Reshaping a nanobody against a DUF1902 domain-containing protein

Target sequence: MKEWEVIFADQKGEPSALLLHAEHCPSEEDAARAIRSHLFPVMDELDLNDFQDRIISPTARWLKEHSGVTITSIHEVP

Starting nanobody, numbered sequentially along the chain: EVQLVESGGGLVQAGDSLRLSCTASGRTSSSDRMAWFRQAPGKEREFVSVIKRTGGRTDYADSVRGRFSISADSAKNTVYLQMNSLKPEDTAVYYCAVYEPQGGNTGPTTLYKLHWGQGTQVTVSS

Co-folded model of the target and the binder:
Amino acid sequence: MKEWEVIFADQKGEPSALLLHAEHCPSEEDAARAIRSHLFPVMDELDLNDFQDRIISPTARWLKEHSGVTITSIHEVP
Amino acid sequence: EVQLVESGGGLVQAGDSLRLSCTASGRTSSSDRMAWFRQAPGKEREFVSVIKRTGGRTDYADSVRGRFSISADSAKNTVYLQMNSLKPEDTAVYYCAVYEPQGGNTGPTTLYKLHWGQGTQVTVSS
Repeated sequence: MKEWEVIFADQKGEPSALLLHAEHCPSEEDAARAIRSHLFPVMDELDLNDFQDRIISPTARWLKEHSGVTITSIHEVP
Repeated sequence: EVQLVESGGGLVQAGDSLRLSCTASGRTSSSDRMAWFRQAPGKEREFVSVIKRTGGRTDYADSVRGRFSISADSAKNTVYLQMNSLKPEDTAVYYCAVYEPQGGNTGPTTLYKLHWGQGTQVTVSS
């Protein structure tokens, strides 16, 4: 497992980081789901199947369009 | 609140060394993880180096490994970046970052609020 750092702006526009462990670099959607779980825990109760096959990167899109949350970069922390 | 003051930037020639300093004030007890990032004109801000002051663990981006060294003085709430064998490609605004842990445990992930300094310019002439 490697450590990855996702740099993002939160819903107030404030700089934030999420550290996570994965074997491969997380996709933007993987990072967005992890961010959503921390910032909007009620959303974890929603059925994610409504998004899976309909919209490319639906969680990242939702974060940007509805909450202003923007992923800036993803990098490995060796 | 955490406030960060960077210093030590300047204009130097290729092959020269510089030492950057970053002093954190305010709520520094949550500041175990500190890092340096840099941003060259027209590029995104990129990771340079990180230190966990507890335990002294350090890490570096591949582009600077072996040339840059991060260290900390916990008594002064200060982190340093020693930059040796500077290249024109190292020209950037260097930003200190302090990681403030946030609550809300969700398994293997950890959320931080980042605090950036205003940056210090490093310019390396060929």

The site comprises the target's strand from P15 to H21, nearby strand residues E5, I7 and F8, a helix bearing H38, and the tail from H75 to P78. The nanobody's CDR3 pairs with that strand, while its framework and CDR2 meet the tail. All structures and binding effects described here are computed, not measured. Each round modifies the parent, the best design so far. Changed residues always belong to the nanobody, and the partners they touch to the target.

Round 1 combines R33L in CDR1, R57G in CDR2 and T106Y in CDR3. R33 rests on L19, R57 has no lasting partner, and T106 grazes H38. Carrying these changes, the modelled complex appears far less stable than the parent. No reliable pose emerges, so contacts cannot explain the loss.

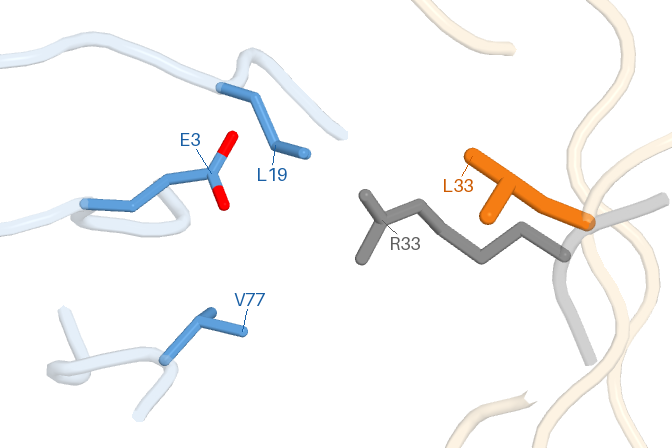
R33L near target E3, L19 and V77, with the old side chain gray, the new one orange and target residues blue. Dashes in these pictures mark polar contacts in a single prediction; the description keeps to bonds found in a majority of the models.

Round 2 joins R33L, at the L19 contact, with T106N, beside H38, and T54S, at a CDR2 position with no steady partner. Predicted binding after these changes is sharply reduced. The pose is again uncertain, and sharing R33L with round 1 does not establish it as the cause.

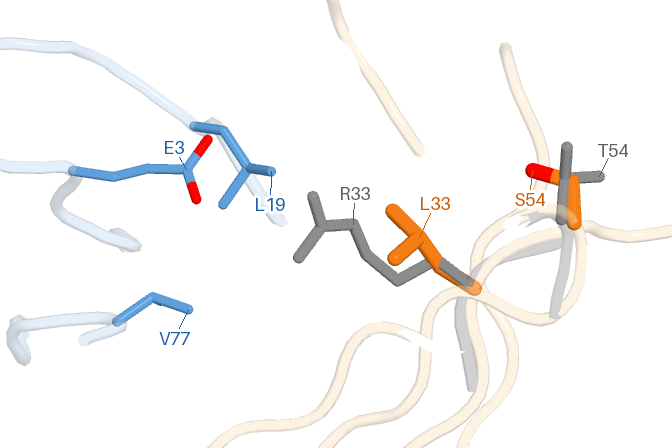
R33L and T54S laid onto the parent's pose, with target E3, L19 and V77.

Round 3 makes G104P, P108F and L111Q in CDR3. G104 is free of the target, P108 brushes L19 to H21, and L111 nestles among F8, L18 and H38. With these changes, expected binding goes down steeply. The nanobody cannot be placed reliably; a polar amide may suit the largely nonpolar pocket of L111 poorly.

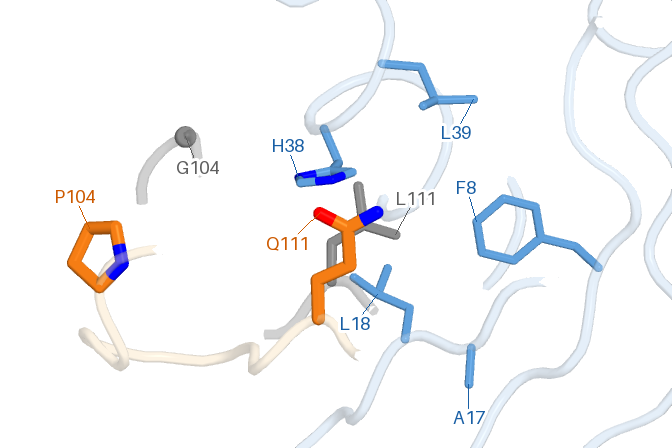
L111Q and G104P, with target F8, L18 and H38.

Round 4 makes only L111I, in that pocket between F8, L18 and H38. Carrying it, the modelled complex appears less stable than the parent. Isoleucine keeps the same partners, but nanobody F37 loses H75 and T109 loses L18. Branching nearer the backbone probably disturbs the fit, suggesting that shape matters as well as hydrophobicity.

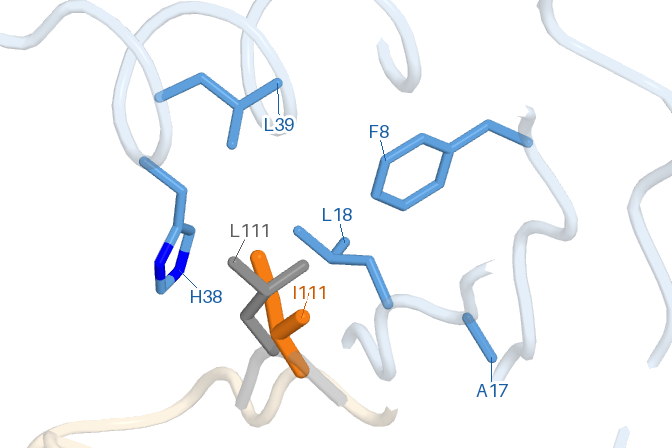
L111I among target F8, L18 and H38.

Round 5 combines D59E, Y99G and L114F. D59 in CDR2 touches P78. In CDR3, Y99 hydrogen-bonds to E5 and covers A17, while L114 contacts I7 and P15 to A17, bonding to the P15 backbone. Predicted binding afterwards is reduced. E59 only skims the tail, G99 has no partner, and F114 leaves P15. New contacts form with I7, P15 and P78, but apparently cannot offset losses such as the tyrosine's ring and hydroxyl.

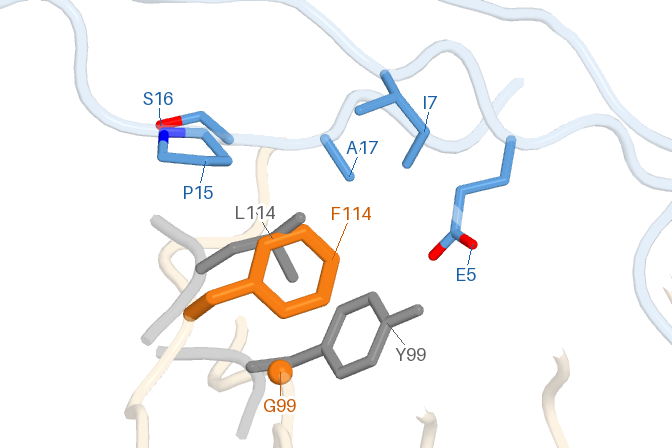
L114F and Y99G, with target E5, I7 and P15 to A17.

Round 6 makes G104H at the unengaged glycine, T110D where the backbone pairs with L19, and L111V in the F8 pocket. With these changes, expected binding falls a long way. No dependable pose results, though valine, short and branched near the backbone, may fit the pocket badly.

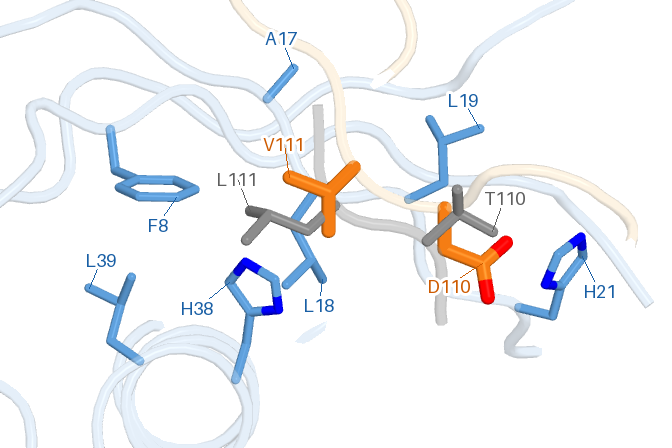
L111V and T110D, with target F8, L18, L19 and H38.

Round 7 brings R33Y to the L19 contact, G104S to the free glycine and L111Y to the pocket beside F8. Carrying them, the modelled complex appears much less stable than the parent. Its arrangement is unresolved; tyrosine may be too bulky at 111, but the changes cannot be separated.

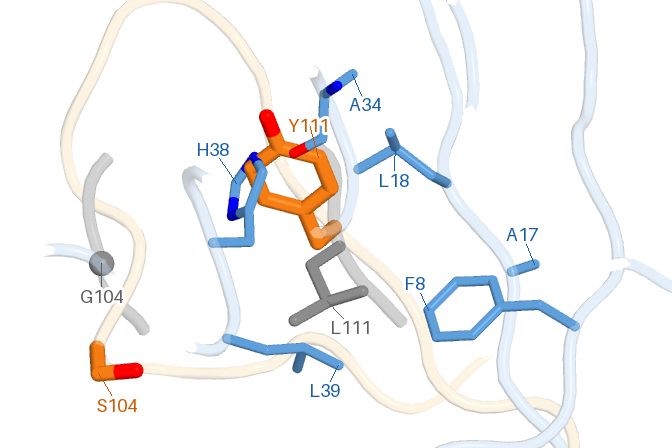
L111Y and G104S laid onto the parent's pose, with target F8, L18 and H38.

Round 8 combines G104R, P108Y and T109S. G104 has no partner, P108 lightly meets L19 to H21, and T109 lies against L18 and L20 and hydrogen-bonds to H38. Predicted binding is about unchanged. R104 skims the helix, Y108 gains a backbone bond with H21, and S109 preserves the threonine's contacts, presumably because it keeps the hydroxyl.

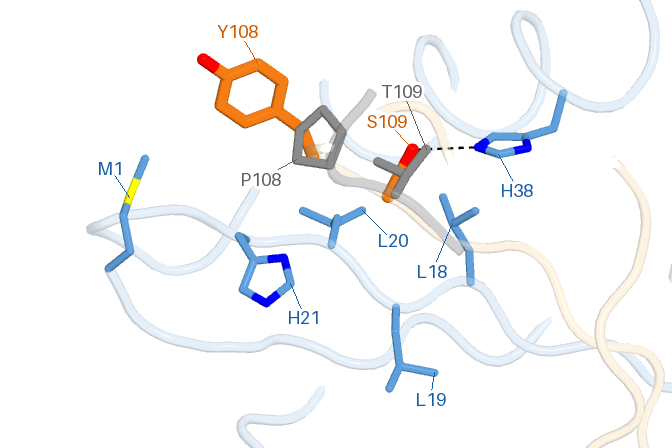
T109S and P108Y, with target L18 to H21 and H38.

Round 9 makes Y99N, T109G and Y112P. Y99 bonds to E5, T109 bonds to H38, and Y112 covers L19 while pairing with the A17 backbone. With these changes, expected binding drops heavily. No trustworthy pose remains. Proline has no backbone NH to offer a strand and glycine has no hydroxyl, so several anchors may fail together.

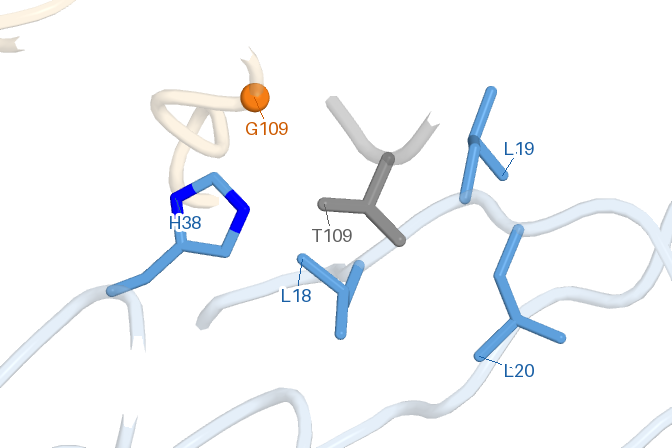
T109G laid onto the parent's pose, with target L18 to L20 and H38.

Round 10 makes Y112N alone, replacing the ring that lies over L19 and whose backbone pairs with A17. Carrying it, the modelled complex appears less stable than the parent. The backbone bond survives and nanobody F37 gains I7, but the L19 contact disappears. The aromatic side chain therefore seems to add something beyond strand pairing.

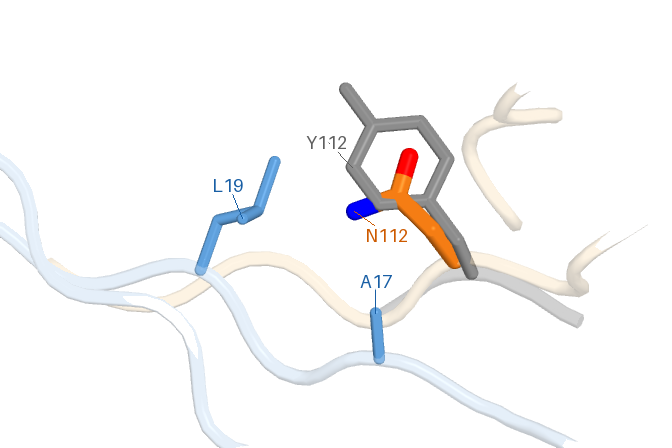
Y112N beside target A17 and L19.

Round 11 combines T110V, L111I and K113I. T110 pairs with L19, L111 fills the F8 pocket, and K113 forms a salt bridge with E14. Predicted binding is greatly reduced, and the pose is undetermined. L111I was unfavorable alone, and the other changes may compound that.

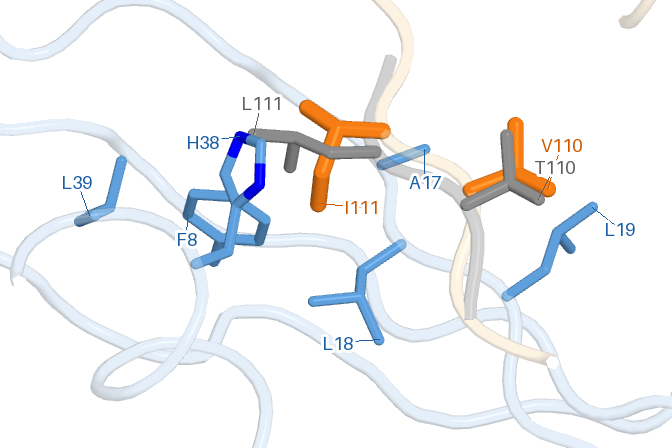
L111I and T110V, with target F8, L18, L19 and H38.

Round 12 makes R33H, D59Y and T106N, at residues that touch L19, P78 and, faintly, H38. With these changes, expected binding goes far down. Without a credible pose, the cause stays open.

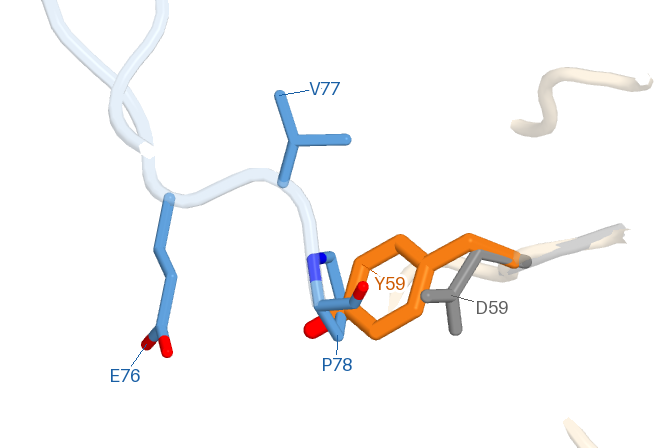
D59Y laid onto the parent's pose, with target E76 to P78.

Round 13 combines T106Y, P108D and T109S. T106 grazes H38, P108 brushes L19 to H21, and T109 engages L18, L20 and H38. Carrying these changes, the modelled complex appears more stable, and this design becomes the parent. Y106 lies against S37, H38 and D44, hydrogen-bonding to D44; D108 settles against H21; and S109 keeps the existing contacts. Broader coverage of the helix is a plausible reason, although no change is isolated.

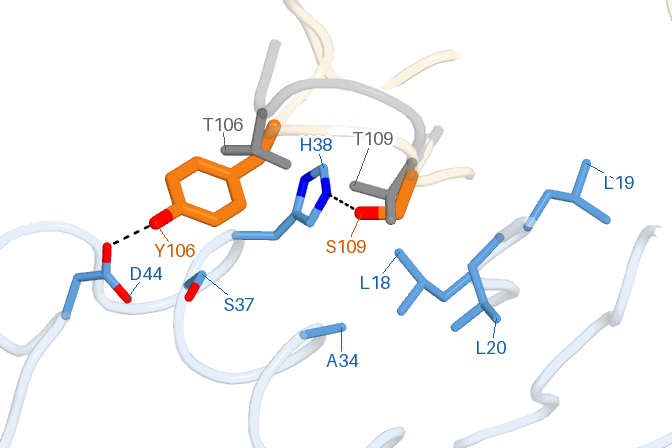
T109S and T106Y, with target L18, L20, S37, H38 and D44.

Round 14 makes Y106H, Y112T and L114F. Y106 spans S37, H38 and D44, Y112 meets A17 and L19, and L114 sits between I7 and P15 to A17. Predicted binding is strongly reduced. H106 loses D44 and F114 loses the P15 backbone bond, while nanobody R33, D59 and K113 lose L19, P78 and E14 respectively. T112 keeps its partners and adds hydrogen bonds, so extra bonds do not guarantee a better design.

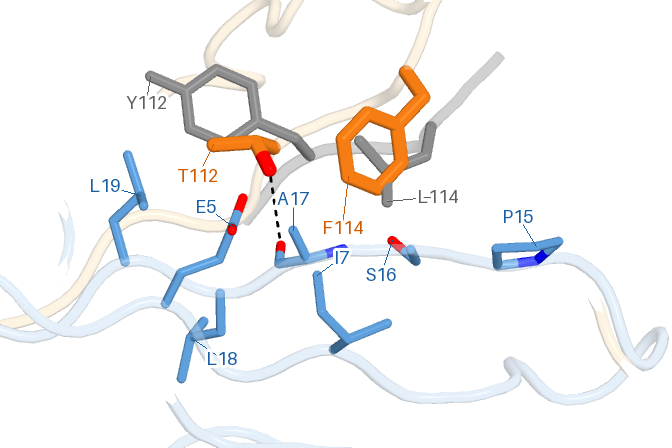
L114F and Y112T, with target I7 and P15 to L19.

Round 15 combines R33L, D59S and G107P. In this parent R33 touches L19 and forms a salt bridge with E3, D59 meets P78, and G107 has no partner. With these changes, expected binding stays about level, and the parent is kept. L33 only grazes L19, S59 touches V77 and P78, and P107 remains unengaged. Nanobody Y106 trades its D44 bond for one to the S37 backbone, so gains and losses may cancel.

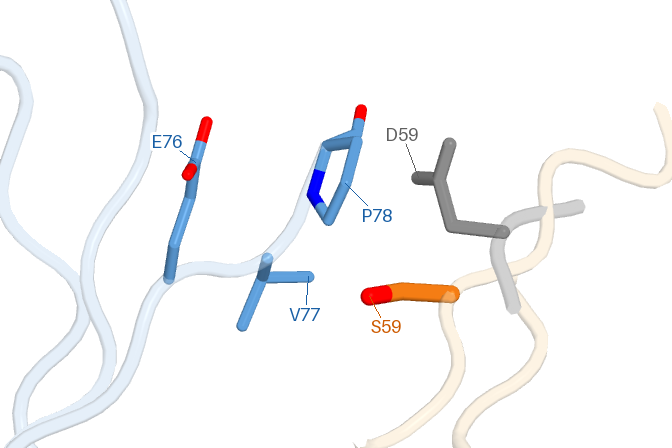
D59S beside target E76 to P78.

Round 16 makes R57K and G104N, at positions without steady partners, and L114F, beside I7 and P15 to A17. Carrying them, the modelled complex appears less stable than the parent. K57 reaches P78, N104 brushes H38, and nanobody K113 switches from E14 to D10 and S16. F114 loses I7 and the P15 backbone bond. Every design with F114 has fared worse, hinting that the ring fits poorly, though it never appears alone.

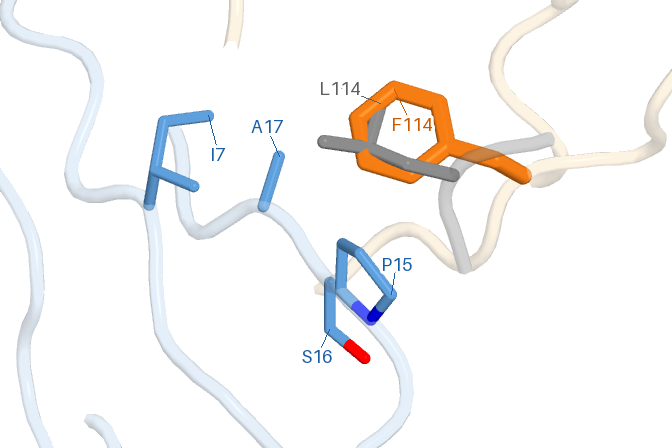
L114F beside target I7 and P15 to A17.

Round 17 combines R57G, D59S and G104Y; of the old residues, only D59 holds a contact, with P78. Predicted binding is improved, and this design becomes the parent. S59 hydrogen-bonds to the E76 backbone, G57 skims V77 and P78, and Y104 grazes H38. Nanobody R45, F47 and V50 gain P15, I7 and V77 respectively, while K113 loses E14 and L114 loses I7 and its P15 backbone bond. Smaller CDR2 side chains may let the nanobody's body settle closer.

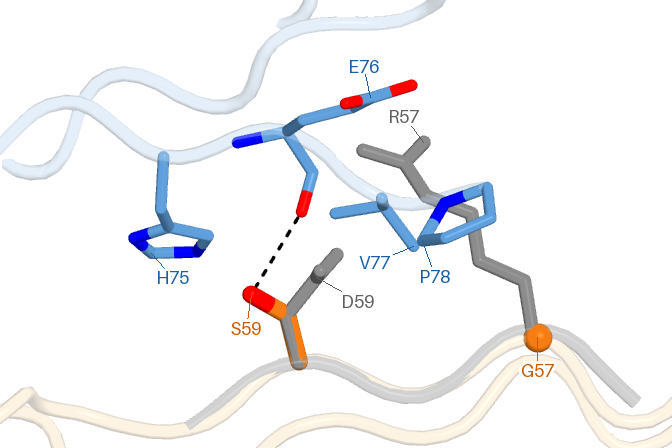
D59S and R57G, with the old binder laid onto the new pose beside target H75 to P78.

Round 18 makes G57N, S109K and T110D. G57 skims the tail, S109 touches L18 and L20 and bonds to H38, and T110 pairs with L19. With these changes, expected binding goes down. The pose shifts: N57 meets P78 and D110 stays paired with L19, but K109 has no steady partner and nanobody R45 and F47 lose P15 and I7. Lysine is probably too long for the serine's niche.

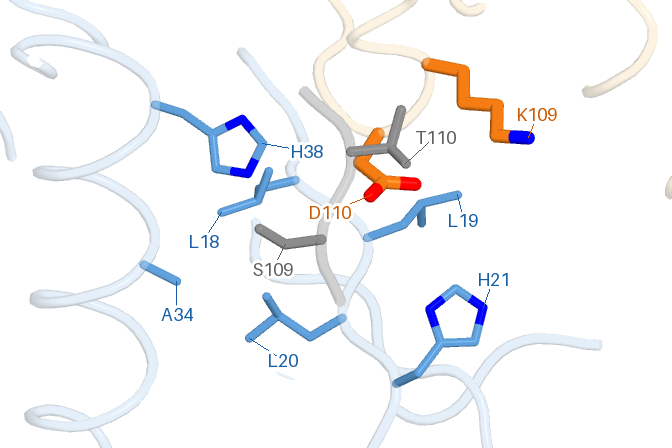
T110D and S109K, with target L18 to H21 and H38.

Round 19 makes R33L alone, replacing the arginine that touches L19 and forms a salt bridge with E3. Carrying it, the modelled complex appears more stable than the parent, and the change is kept. L33 retains L19 and gives up the bridge; in this design nanobody K52 pairs with E3. Leucine may suit the nonpolar contact better here, though its earlier combinations show no such benefit.

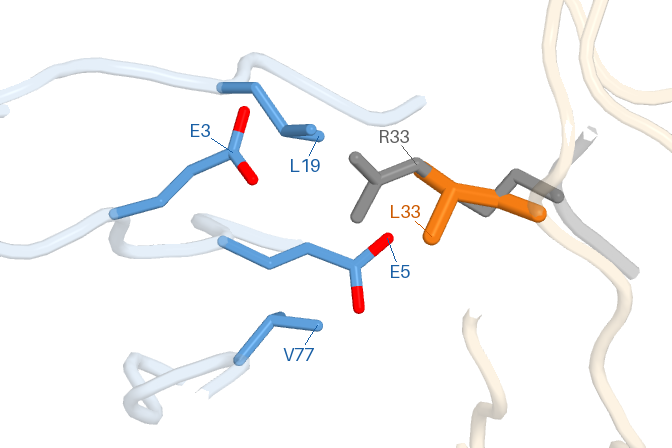
R33L near target E3, E5, L19 and V77.

This design is the best overall, with a confidently modelled interface and far better predicted binding than the start. It carries R33L, R57G, D59S, G104Y, T106Y, P108D and T109S. These include all three changes of round 1, so a change's effect evidently depends on its company.

Final sequence: EVQLVESGGGLVQAGDSLRLSCTASGRTSSSDLMAWFRQAPGKEREFVSVIKRTGGGTSYADSVRGRFSISADSAKNTVYLQMNSLKPEDTAVYYCAVYEPQGYNYGDSTLYKLHWGQGTQVTVSS

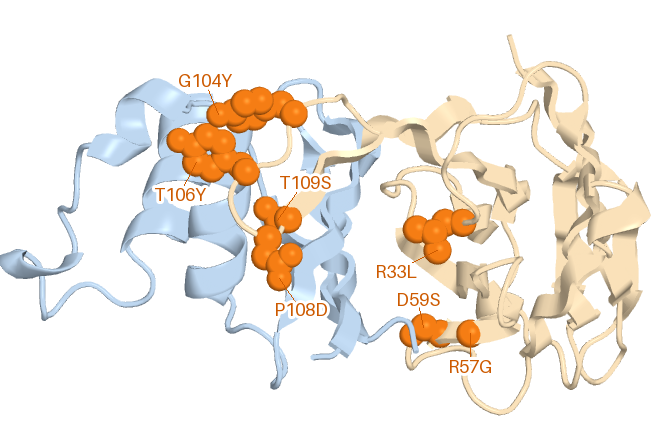
The whole final complex, with the target pale blue, the binder pale orange and changed side chains as orange spheres.

Against this target, the predictions favor a CDR3 whose backbone at 108, 110 and 112 pairs with target H21, L19 and A17. They favor leucine at 111 against F8 and H38, a small hydroxyl side chain at 109 for H38, and tyrosine at 112 over L19. With less isolated evidence, they favor tyrosine at 99 for E5, tyrosine at 106 against the helix, and leucine at 114 beside P15. Outside CDR3, they favor small residues at 57 and 59 by the tail and, in that setting, leucine at 33 on L19, with nanobody F37, R45, F47 and W116 covering target I7, P15 and H75.

The predictions argue against replacing L111, even with isoleucine, and against removing the ring at 112. More tentatively, they disfavor glycine or lysine at 109, phenylalanine at 114 and loss of Y99. The salt bridges of nanobody R33 and K113 appear dispensable, since each is lost in a round that improves predicted binding.